Scientist: A tryptophan in a helix beside a lysine-rich loop marks this site on ribonuclease H from Pseudomonadota. The target sequence is MPDLFAYTDGACSGNPGPGGWGAVLIARDGDAVVKERNLKGGEAHTTNNRMELLAAINALEALVGPSTLTVVTDSSYVKDGITKWIYGWKAKGWKKKGGEIKNIDLWQRLDAARDRHDVTWKWVKGHAGHPENERADELARAGMAPFKR

The starting design, a 64-residue minibinder, is MRPVADELAARFKSDDARYDFMHQFEEISDPELKEEFIRRAEKVKTDEEVFELVEEFERRAAAQ

The two are predicted to dock like this:
């Protein structure tokens, strides 16, 4: 069975403002890339955190059937949310102290998408020269471009 | 400034305060406003103070 990876990134011009998301899905057999899919999209009025979430969501939703994969993100917001904070929210019926859970619509969507799969989350430092993350960044900027008018 | 924000968030007692703080930190695009947010957060002692600070800066960022 090939090892499956999703490299994800979001971009936003302003906050709020035009934004885009990108994802690179790679299947590897050992060191060899067997298959690769590039995904992208954008919105005219959004935030960077929403684009980072959408990148992960769309990568997982693009999978045809239940899969085992590593999702790679440079967003501590996404990583900490999906691996730590979300469990407290769910235990309390999607509520928290201090007010509304911002971006709850996307958090619920991400939770549902990741529950269909066996996901390992990996955080990487942004702009550290990881080729796949640079490609995801390029896709995010390309997804944003039609909305920057 | 992100490593400073991560260190400050680690001092807070609850994940709800950490989430609100980091969410607002990421949402502020104006560098001067973001720097002020960090300076104010260094003096916060309770989760309630975190929630109040975040709400203040959410209003200020929205006014731009």
């Amino acid at each position: 069975m090939p090892d499956l990876f999703a490299y994800t990134d979001g971009a936003c011009s302003g906050n709020p403002g035009p934004g885009g998301w990108g994802a690179v899905l790679i299947a590897r057999d050992g060191d060899a890339v067997v298959k690769e899919r590039n995904l992208k999209g954008g919105e005219a009025h959004t935030t960077n955190n929403r684009m980072e979430l959408l990148a992960a969501i769309n990568a997982l939703e693009a999978l045809v059937g239940p899969s085992t994969l590593t999702v790679v993100t440079d967003s501590s917001y996404v990583k900490d949310g999906i691996t730590k904070w979300i469990y407290g929210w769910k235990a309390k019926g999607w509520k928290k102290k201090g007010g509304e859970i911002k971006n709850i619509d996307l958090w619920q969507r991400l939770d549902a998408a990741r529950d269909r799969h066996d996901v390992t989350w990996k955080w990487v430092k942004g702009h550290a020269g990881h080729p796949e993350n640079e490609r995801a960044d390029e896709l995010a900027r390309a997804g944003m471009a039609p909305f920057k008018r | 400034m992100r490593p400073v924000a991560d260190e400050l968030a680690a001092r807070f007692k609850s994940d709800d305060a950490r989430y609100d703080f980091m969410h607002q930190f990421e949402e502020i695009s104006d560098p001067e406003l973001k720097e002020e947010f960090i300076r104010r957060a260094e003096k916060v002692k309770t989760d309630e103070e975190v929630f109040e600070l975040v709400e203040e800066f959410e209003r200020r960022a929205a006014a731009q």

How do they meet?

Colleague: That tryptophan is the target's Trp85, and the binder's second helix lies against it, running from the lysine loop toward Thr47 and Asn49. The binder's fourth helix also meets that loop. Every structure and binding change here is computed, and none is measured.

Scientist: Each step makes swaps in the reference, the best binder so far. S29Q with E42A: keep or toss?

Colleague: Predicted binding is about the same, so the reference stays. In a binder loop, Ser29 only grazes target Asn15, while the longer glutamine rests against it, with no evident benefit. Position 42, in the third helix, has no lasting target contact either way.

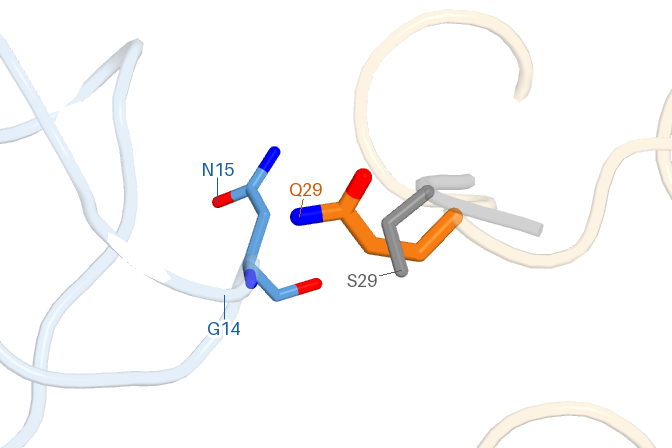
S29Q beside target Gly14 and Asn15, with the old side chain gray, the new one orange and target residues blue. The close-ups each come from a single predicted structure, whose polar contacts are dashed; the text goes by what most predictions agree on, which may be fewer bonds.

Scientist: Does D20A weaken or strengthen the association?

Colleague: It weakens it greatly in the prediction. Asp20, in the binder's second helix, forms a salt bridge with target Lys96. Alanine has no charge to offer, and no reliable binding arrangement emerges. As this is the only swap, that charge pair looks like an anchor.

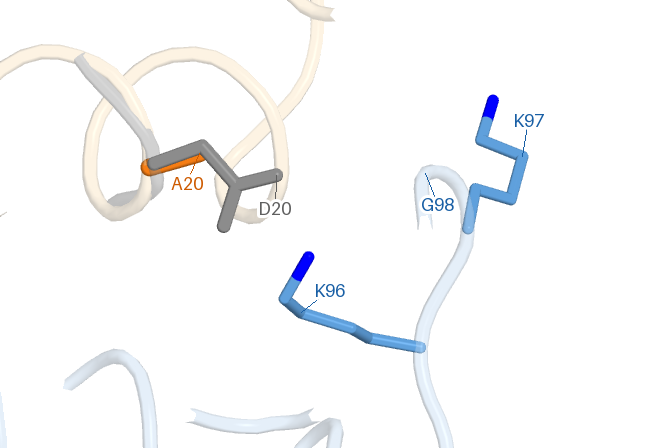
D20A laid onto the earlier pose, near target Lys96, Lys97 and Gly98.

Scientist: How do R2I and D20Q alter the interaction?

Colleague: The modelled interaction is sharply diminished, and the binder's placement becomes uncertain. Isoleucine cannot make the hydrogen bond from Arg2, in the first helix, to target Ser76. Glutamine is polar but neutral, so it cannot replace the salt bridge to Lys96. Either loss could contribute.

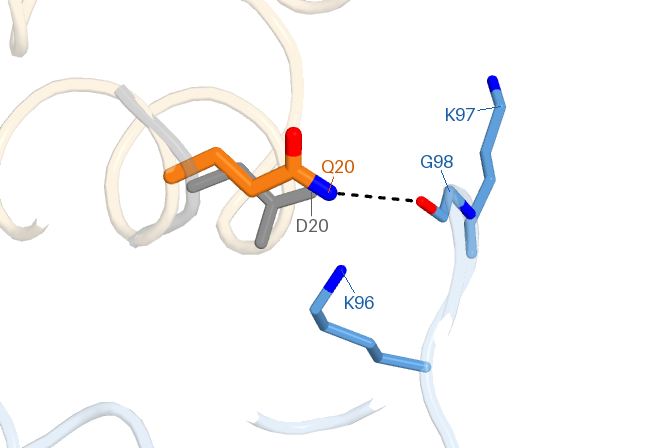
D20Q near target Lys96, Lys97 and Gly98.

Scientist: Will S29Q, E52A and V54A let the binder engage more strongly?

Colleague: Yes, it is predicted to, and this becomes the reference. Gln29 now brushes target Cys12 and Gly14 instead of Asn15. Positions 52 and 54, in the fourth helix, make no steady target contact before or after. Elsewhere, the binder's Arg18 meets Trp85, and its His23 and Glu27 gain contacts with Asn49. The alanines may subtly reseat the helices, but no single swap can take the credit.

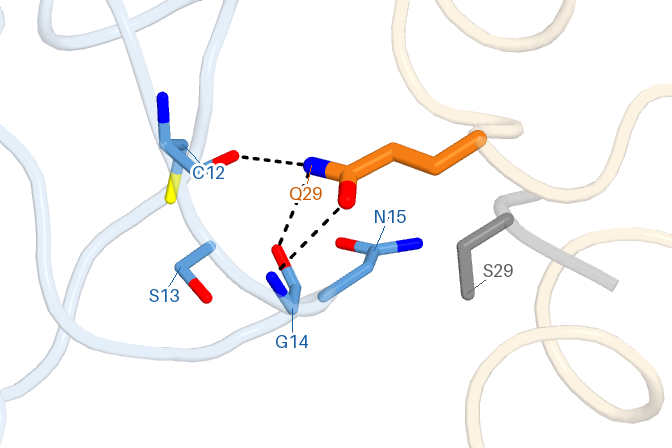
S29Q beside target Cys12, Ser13, Gly14 and Asn15.

Scientist: Is a variant with M22R, F37Y and F51D going to bind worse?

Colleague: Yes, far worse by prediction, with no dependable pose. In the reference, the binder's Met22 lies on target Trp85 and its Phe51 on Lys97 and Gly98. Both nonpolar side chains become charged, which plausibly spoils that packing. Phe37, in the third helix, has no steady target contact, though an added hydroxyl might disturb the fold.

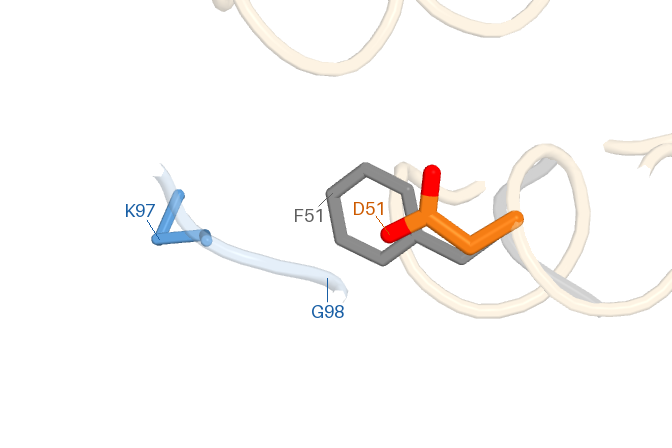
F51D laid onto the earlier pose, beside target Lys97 and Gly98.

Scientist: Y19L: keep or toss, binding-wise?

Colleague: Toss; predicted binding drops steeply. Tyr19, in the binder's second helix, nestles among target Tyr77, Trp85, Trp89, Lys96 and Trp107, with hydrogen bonds to Tyr77, Trp107 and the Lys102 backbone. Leucine retains only the packing on Trp85 and Trp89. The binder shifts, its Asp15 and Asp16 lose contacts, and its Arg2 pairs with target Asp80 but comes near the like-charged Lys84.

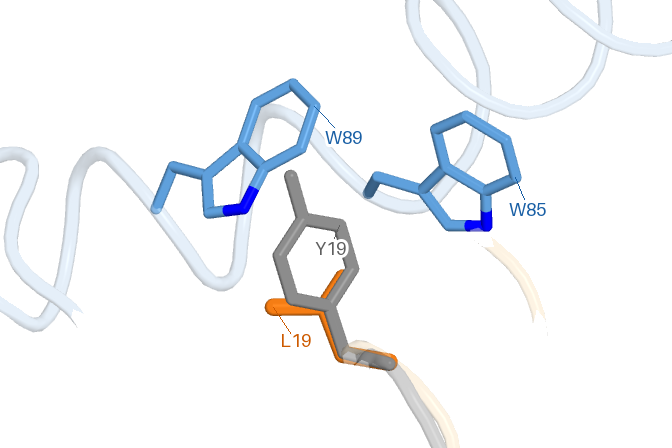
Y19L beside target Trp85 and Trp89, with the old binder laid onto the new pose.

Scientist: Does Y19L together with R2K weaken or strengthen the association?

Colleague: It weakens it in the model, though less than Y19L alone. Lys2 keeps the arginine's contact with target Trp123 and adds a hydrogen bond to Ser76. Leu19 now reaches Tyr77 and Lys96 as well as Trp85 and Trp89. The lysine may help hold the pose, but tyrosine's hydrogen bonds are still missing, and the binder's Glu27 lets go of target Thr47.

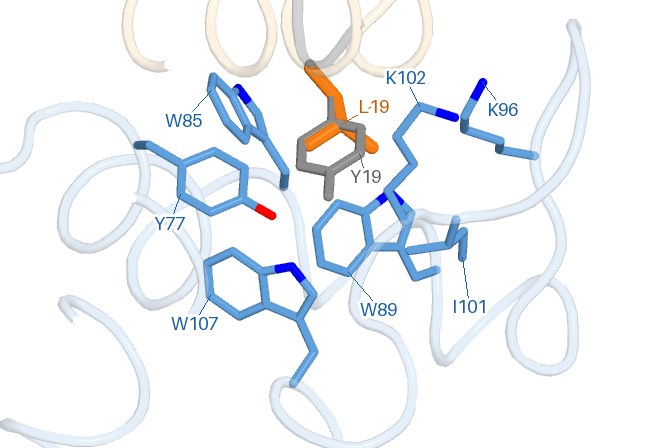
Y19L among target Tyr77, Trp85, Trp89, Lys96 and Trp107.

Scientist: What do Y19Q, D20A and H23G do to the interaction?

Colleague: They diminish the predicted interaction severely, leaving no credible pose. The binder gives up the Tyr19 ring, the salt bridge to target Lys96, and the His23 side chain, which touches target Asn49, Tyr77 and Lys102. Glycine also tends to loosen a helix. D20A is damaging by itself, so the cost of the others is unclear.

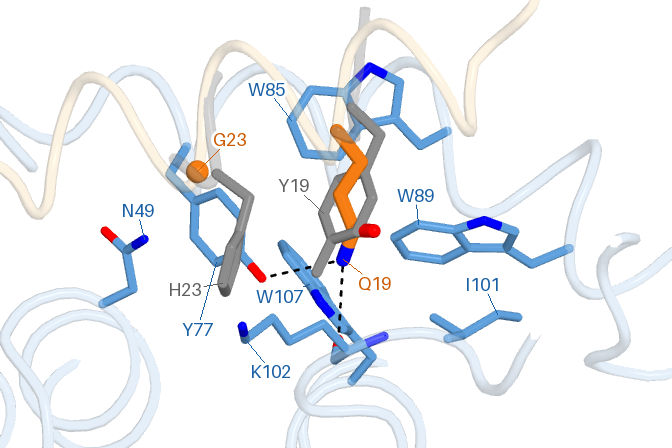
Y19Q and H23G near target Asn49, Tyr77, Trp85 and Lys102.

Scientist: Will Y19S with E26S give stronger engagement?

Colleague: Yes, much stronger as predicted, and it is the new reference. Ser19 keeps only a contact with target Trp85 out of tyrosine's whole network. Ser26, farther along the same helix, skims target Asn48, Asn49 and Tyr77 much as glutamate does. The binder's Arg18 also leaves Trp85, and its His23 loses a hydrogen bond to Tyr77. These contacts don't explain the gain. Smaller side chains might let the helix settle more comfortably, but neither swap appears alone.

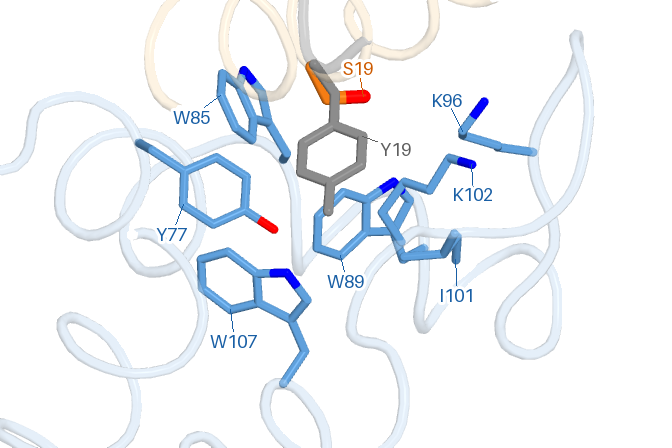
Y19S among target Tyr77, Trp85, Trp89, Lys96 and Trp107.

Scientist: Is the S19F and A61N variant going to bind worse?

Colleague: No, about equally well in the prediction, and the reference is unchanged. Phe19 extends beyond target Trp85 to Tyr77, Trp89, Lys96, Ile101 and Lys102. Position 61, in the fourth helix, just brushes target Asn15 with either residue. So a ring fits at 19, yet the extra packing brings no net gain here.

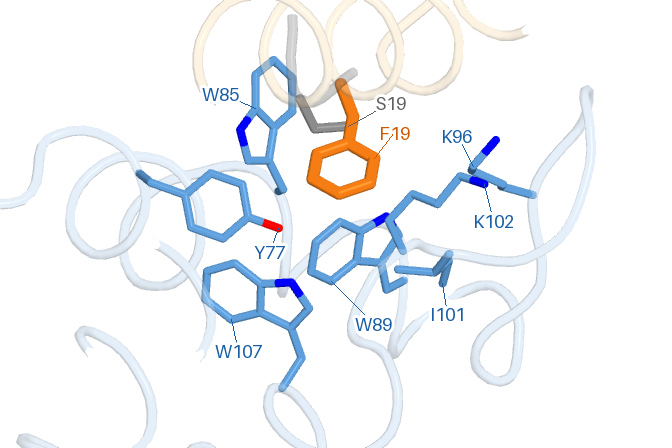
S19F among target Tyr77, Trp85, Trp89, Lys96, Ile101 and Lys102.

Scientist: Q29R plus F51R: keep or toss?

Colleague: Toss; binding is expected to worsen. The binder's Gln29 hydrogen-bonds to the backbone of target Cys12 and Gly14, whereas arginine lies against Asn48 instead. Arg51 gains a hydrogen bond to the Gly98 backbone but loses phenylalanine's packing on Lys97, and the binder's Asp16 loses its salt bridge to target Lys92. Added positive charge may sit poorly near these lysines.

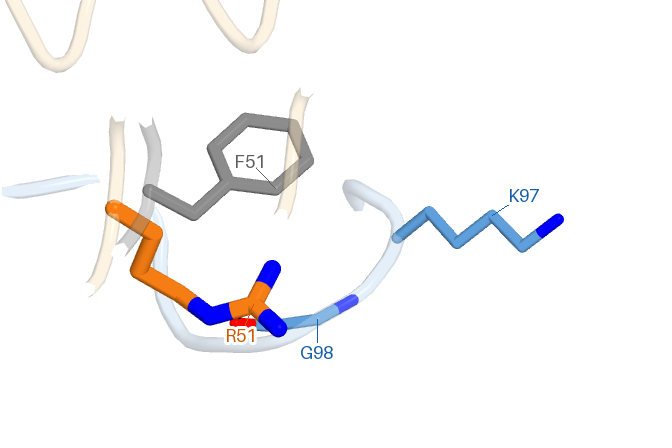
F51R beside target Lys97 and Gly98.

Scientist: Does Q29K alone weaken or strengthen the association?

Colleague: It weakens the computed association greatly, and no trustworthy pose remains. Glutamine's amide can both donate and accept hydrogen bonds along the target backbone at Cys12 and Gly14, while lysine only donates and brings a charge. Together with the arginine variant, this suggests position 29 is better left neutral.

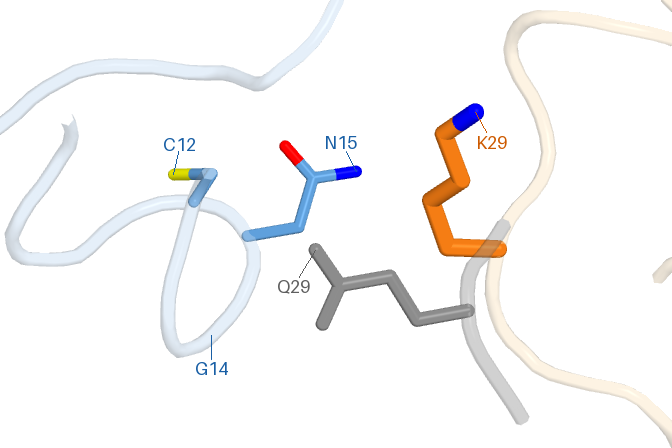
Q29K near target Cys12, Gly14 and Asn15.

Scientist: How do D6N, D20N and D47E change the interaction?

Colleague: It is heavily diminished in the model, with the binder's position unresolved. Asn6, in the first helix, would remove a like-charge encounter with target Asp80, and D47E lengthens an acid that hardly reaches Lys97. Asn20 keeps aspartate's shape but loses the charge that pairs with Lys96, making it the likeliest cause.

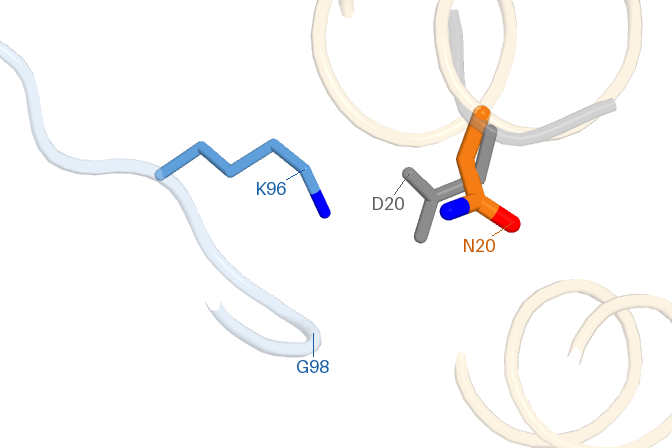
D20N laid onto the earlier pose, near target Lys96 and Gly98.

Scientist: Will E27D let the binder engage more strongly?

Colleague: Yes, the prediction is stronger, and this swap joins the reference. Late in the second helix, Asp27 keeps glutamate's packing on target Thr47 and Asn49 and its hydrogen bonds to Asn49. It gives up the bond to Thr47, while its backbone gains one to Asn15. The binder's Ser26 and Gln29 now engage target Asn48, and Ala61 meets Asn15, though Gln29 loses its bond to Gly14. The shorter acid seems to allow a snugger fit.

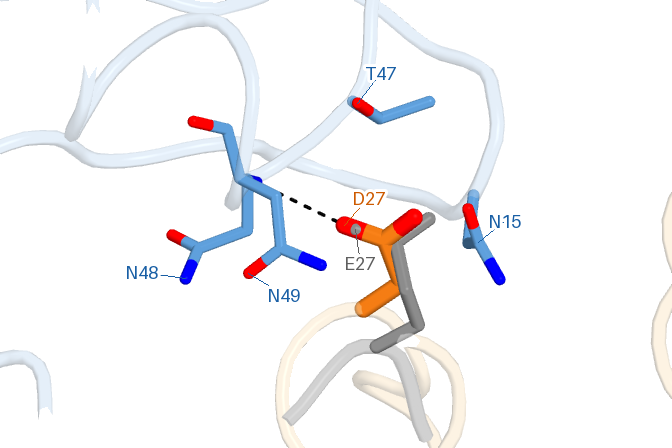
E27D beside target Asn15, Thr47, Asn48 and Asn49.

Scientist: Is D16S with E58Q going to bind worse?

Colleague: Yes, far worse in the prediction, which finds no convincing pose. The binder's Asp16 rests against target Lys96 and Lys97 and hydrogen-bonds to the Lys97 backbone. Its Glu58, in the fourth helix, forms a salt bridge with Lys102. Both swaps remove negative charge facing the lysine loop, and their effects can't be separated.

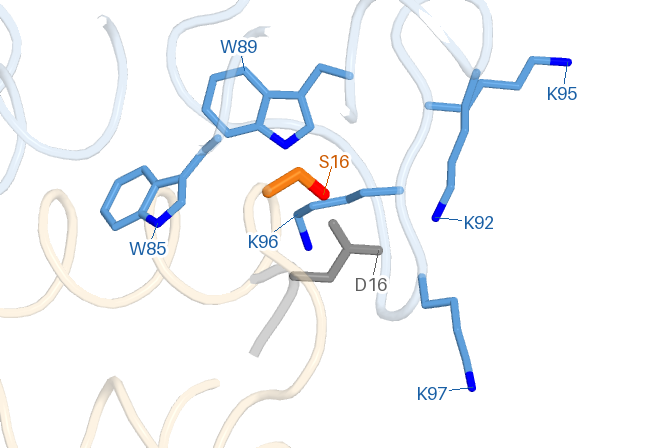
D16S laid onto the earlier pose, near target Lys92, Lys96 and Lys97.

Scientist: D6Q, D16I and S19E: keep or toss?

Colleague: Toss; modelled binding falls sharply and the pose is uncertain. The binder's Asp6 only skims target Ser76, so the other swaps look more suspect. The Ile16 side chain cannot hydrogen-bond to the Lys97 backbone, and Glu19 would put a charge where serine meets Trp85, in largely aromatic surroundings.

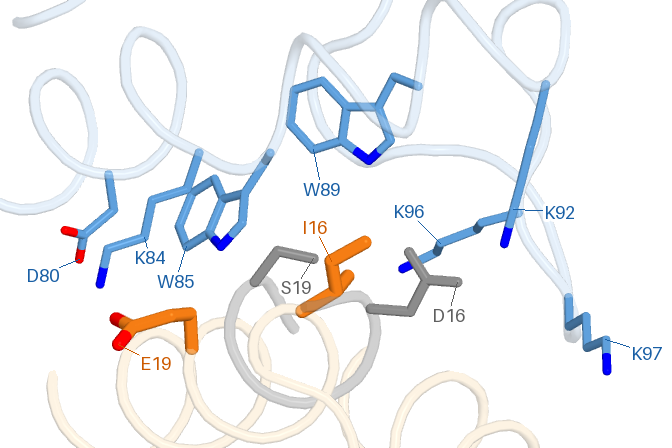
D16I and S19E near target Trp85, Trp89, Lys96 and Lys97.

Scientist: Do S19A, D20T and E48L weaken or strengthen the association?

Colleague: They are predicted to weaken it greatly, with no reliable placement. Ala19 merely drops a hydroxyl beside target Trp85. Thr20 forfeits the salt bridge to Lys96, and Leu48 forfeits the one from the binder's fourth helix to Lys97. The lost charges probably matter most, so this says little about alanine at 19.

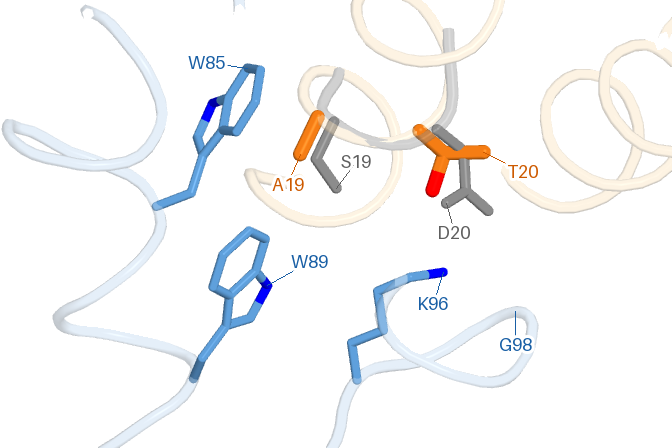
S19A and D20T laid onto the earlier pose, near target Trp85, Trp89 and Lys96.

Scientist: What happens to the interaction with D16A and A61P?

Colleague: The computed interaction is much diminished, again without a clear pose. Ala16 lacks the carboxylate that sits against target Lys96 and Lys97. Proline replaces the binder's Ala61, which touches target Asn15, and could distort the end of the fourth helix. Either might be responsible.

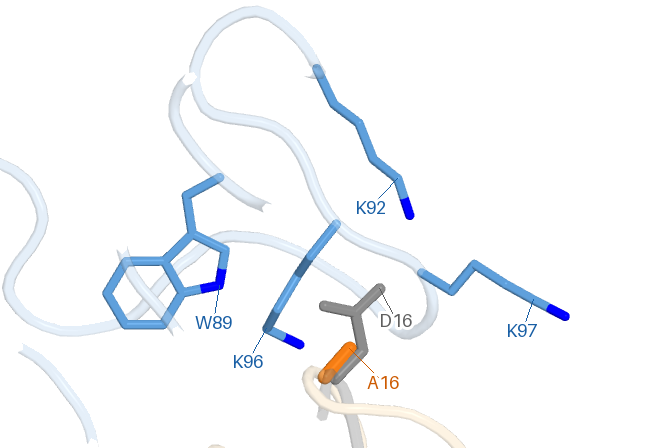
D16A laid onto the earlier pose, near target Lys92, Lys96 and Lys97.

Scientist: Will D27G, F51L and E58M give stronger engagement?

Colleague: No, far weaker by prediction, and the binder finds no settled position. Gly27 removes the side chain that meets target Thr47 and Asn49. Leu51 offers less flat surface to Lys97 and Gly98, and Met58 cannot form the salt bridge with Lys102. With separate patches altered together, the blame can't be assigned.

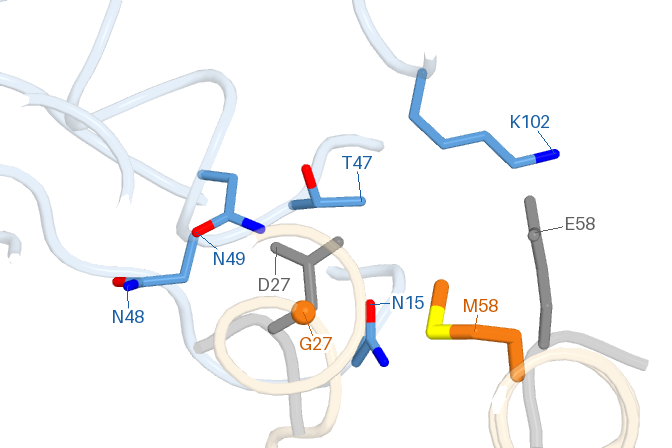
D27G and E58M laid onto the earlier pose, near target Asn15, Thr47, Asn49 and Lys102.

Scientist: Which design comes out best overall?

Colleague: The one carrying Y19S, E26S, E27D, S29Q, E52A and V54A, with a confidently modelled interface and far better predicted binding than the start. Its sequence is MRPVADELAARFKSDDARSDFMHQFSDIQDPELKEEFIRRAEKVKTDEEVFALAEEFERRAAAQ

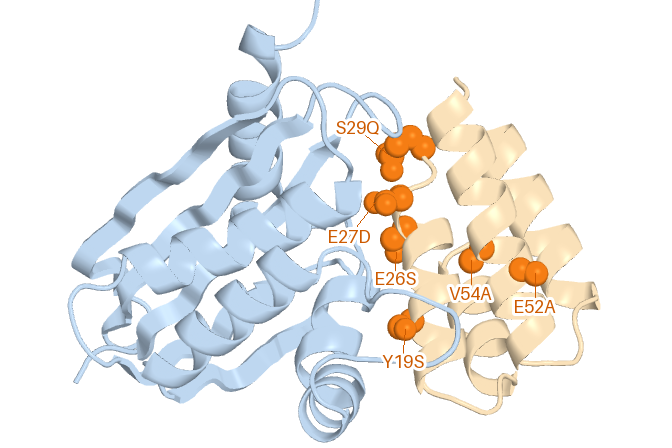
The final complex, with the target pale blue, the binder pale orange and side chains that differ from the start as orange spheres.

Scientist: So what does this target want from a binder?

Colleague: The predictions favor acids facing its lysine loop. The clearest case is the binder's Asp20 against target Lys96. Binder Asp16, Glu48 and Glu58 also engage the lysines, though they change only alongside other swaps.

Target Trp85 is covered by the binder's Asp15, Ser19 and Met22. Binder His23 lies against Tyr77 and Lys102, and Phe51 against Lys97 and Gly98. With serine at 26, either serine or phenylalanine appears to suit position 19. Near the target's Asn15, Asn48 and Asn49, the favored binder has a short acid at 27 and neutral polar residues, Ser26 and Gln29.

The predictions argue against neutralizing Asp20, putting leucine at 19 or bringing positive charge to 29, and more tentatively against charging 22 or 51. They also show that more contacts need not mean a better design.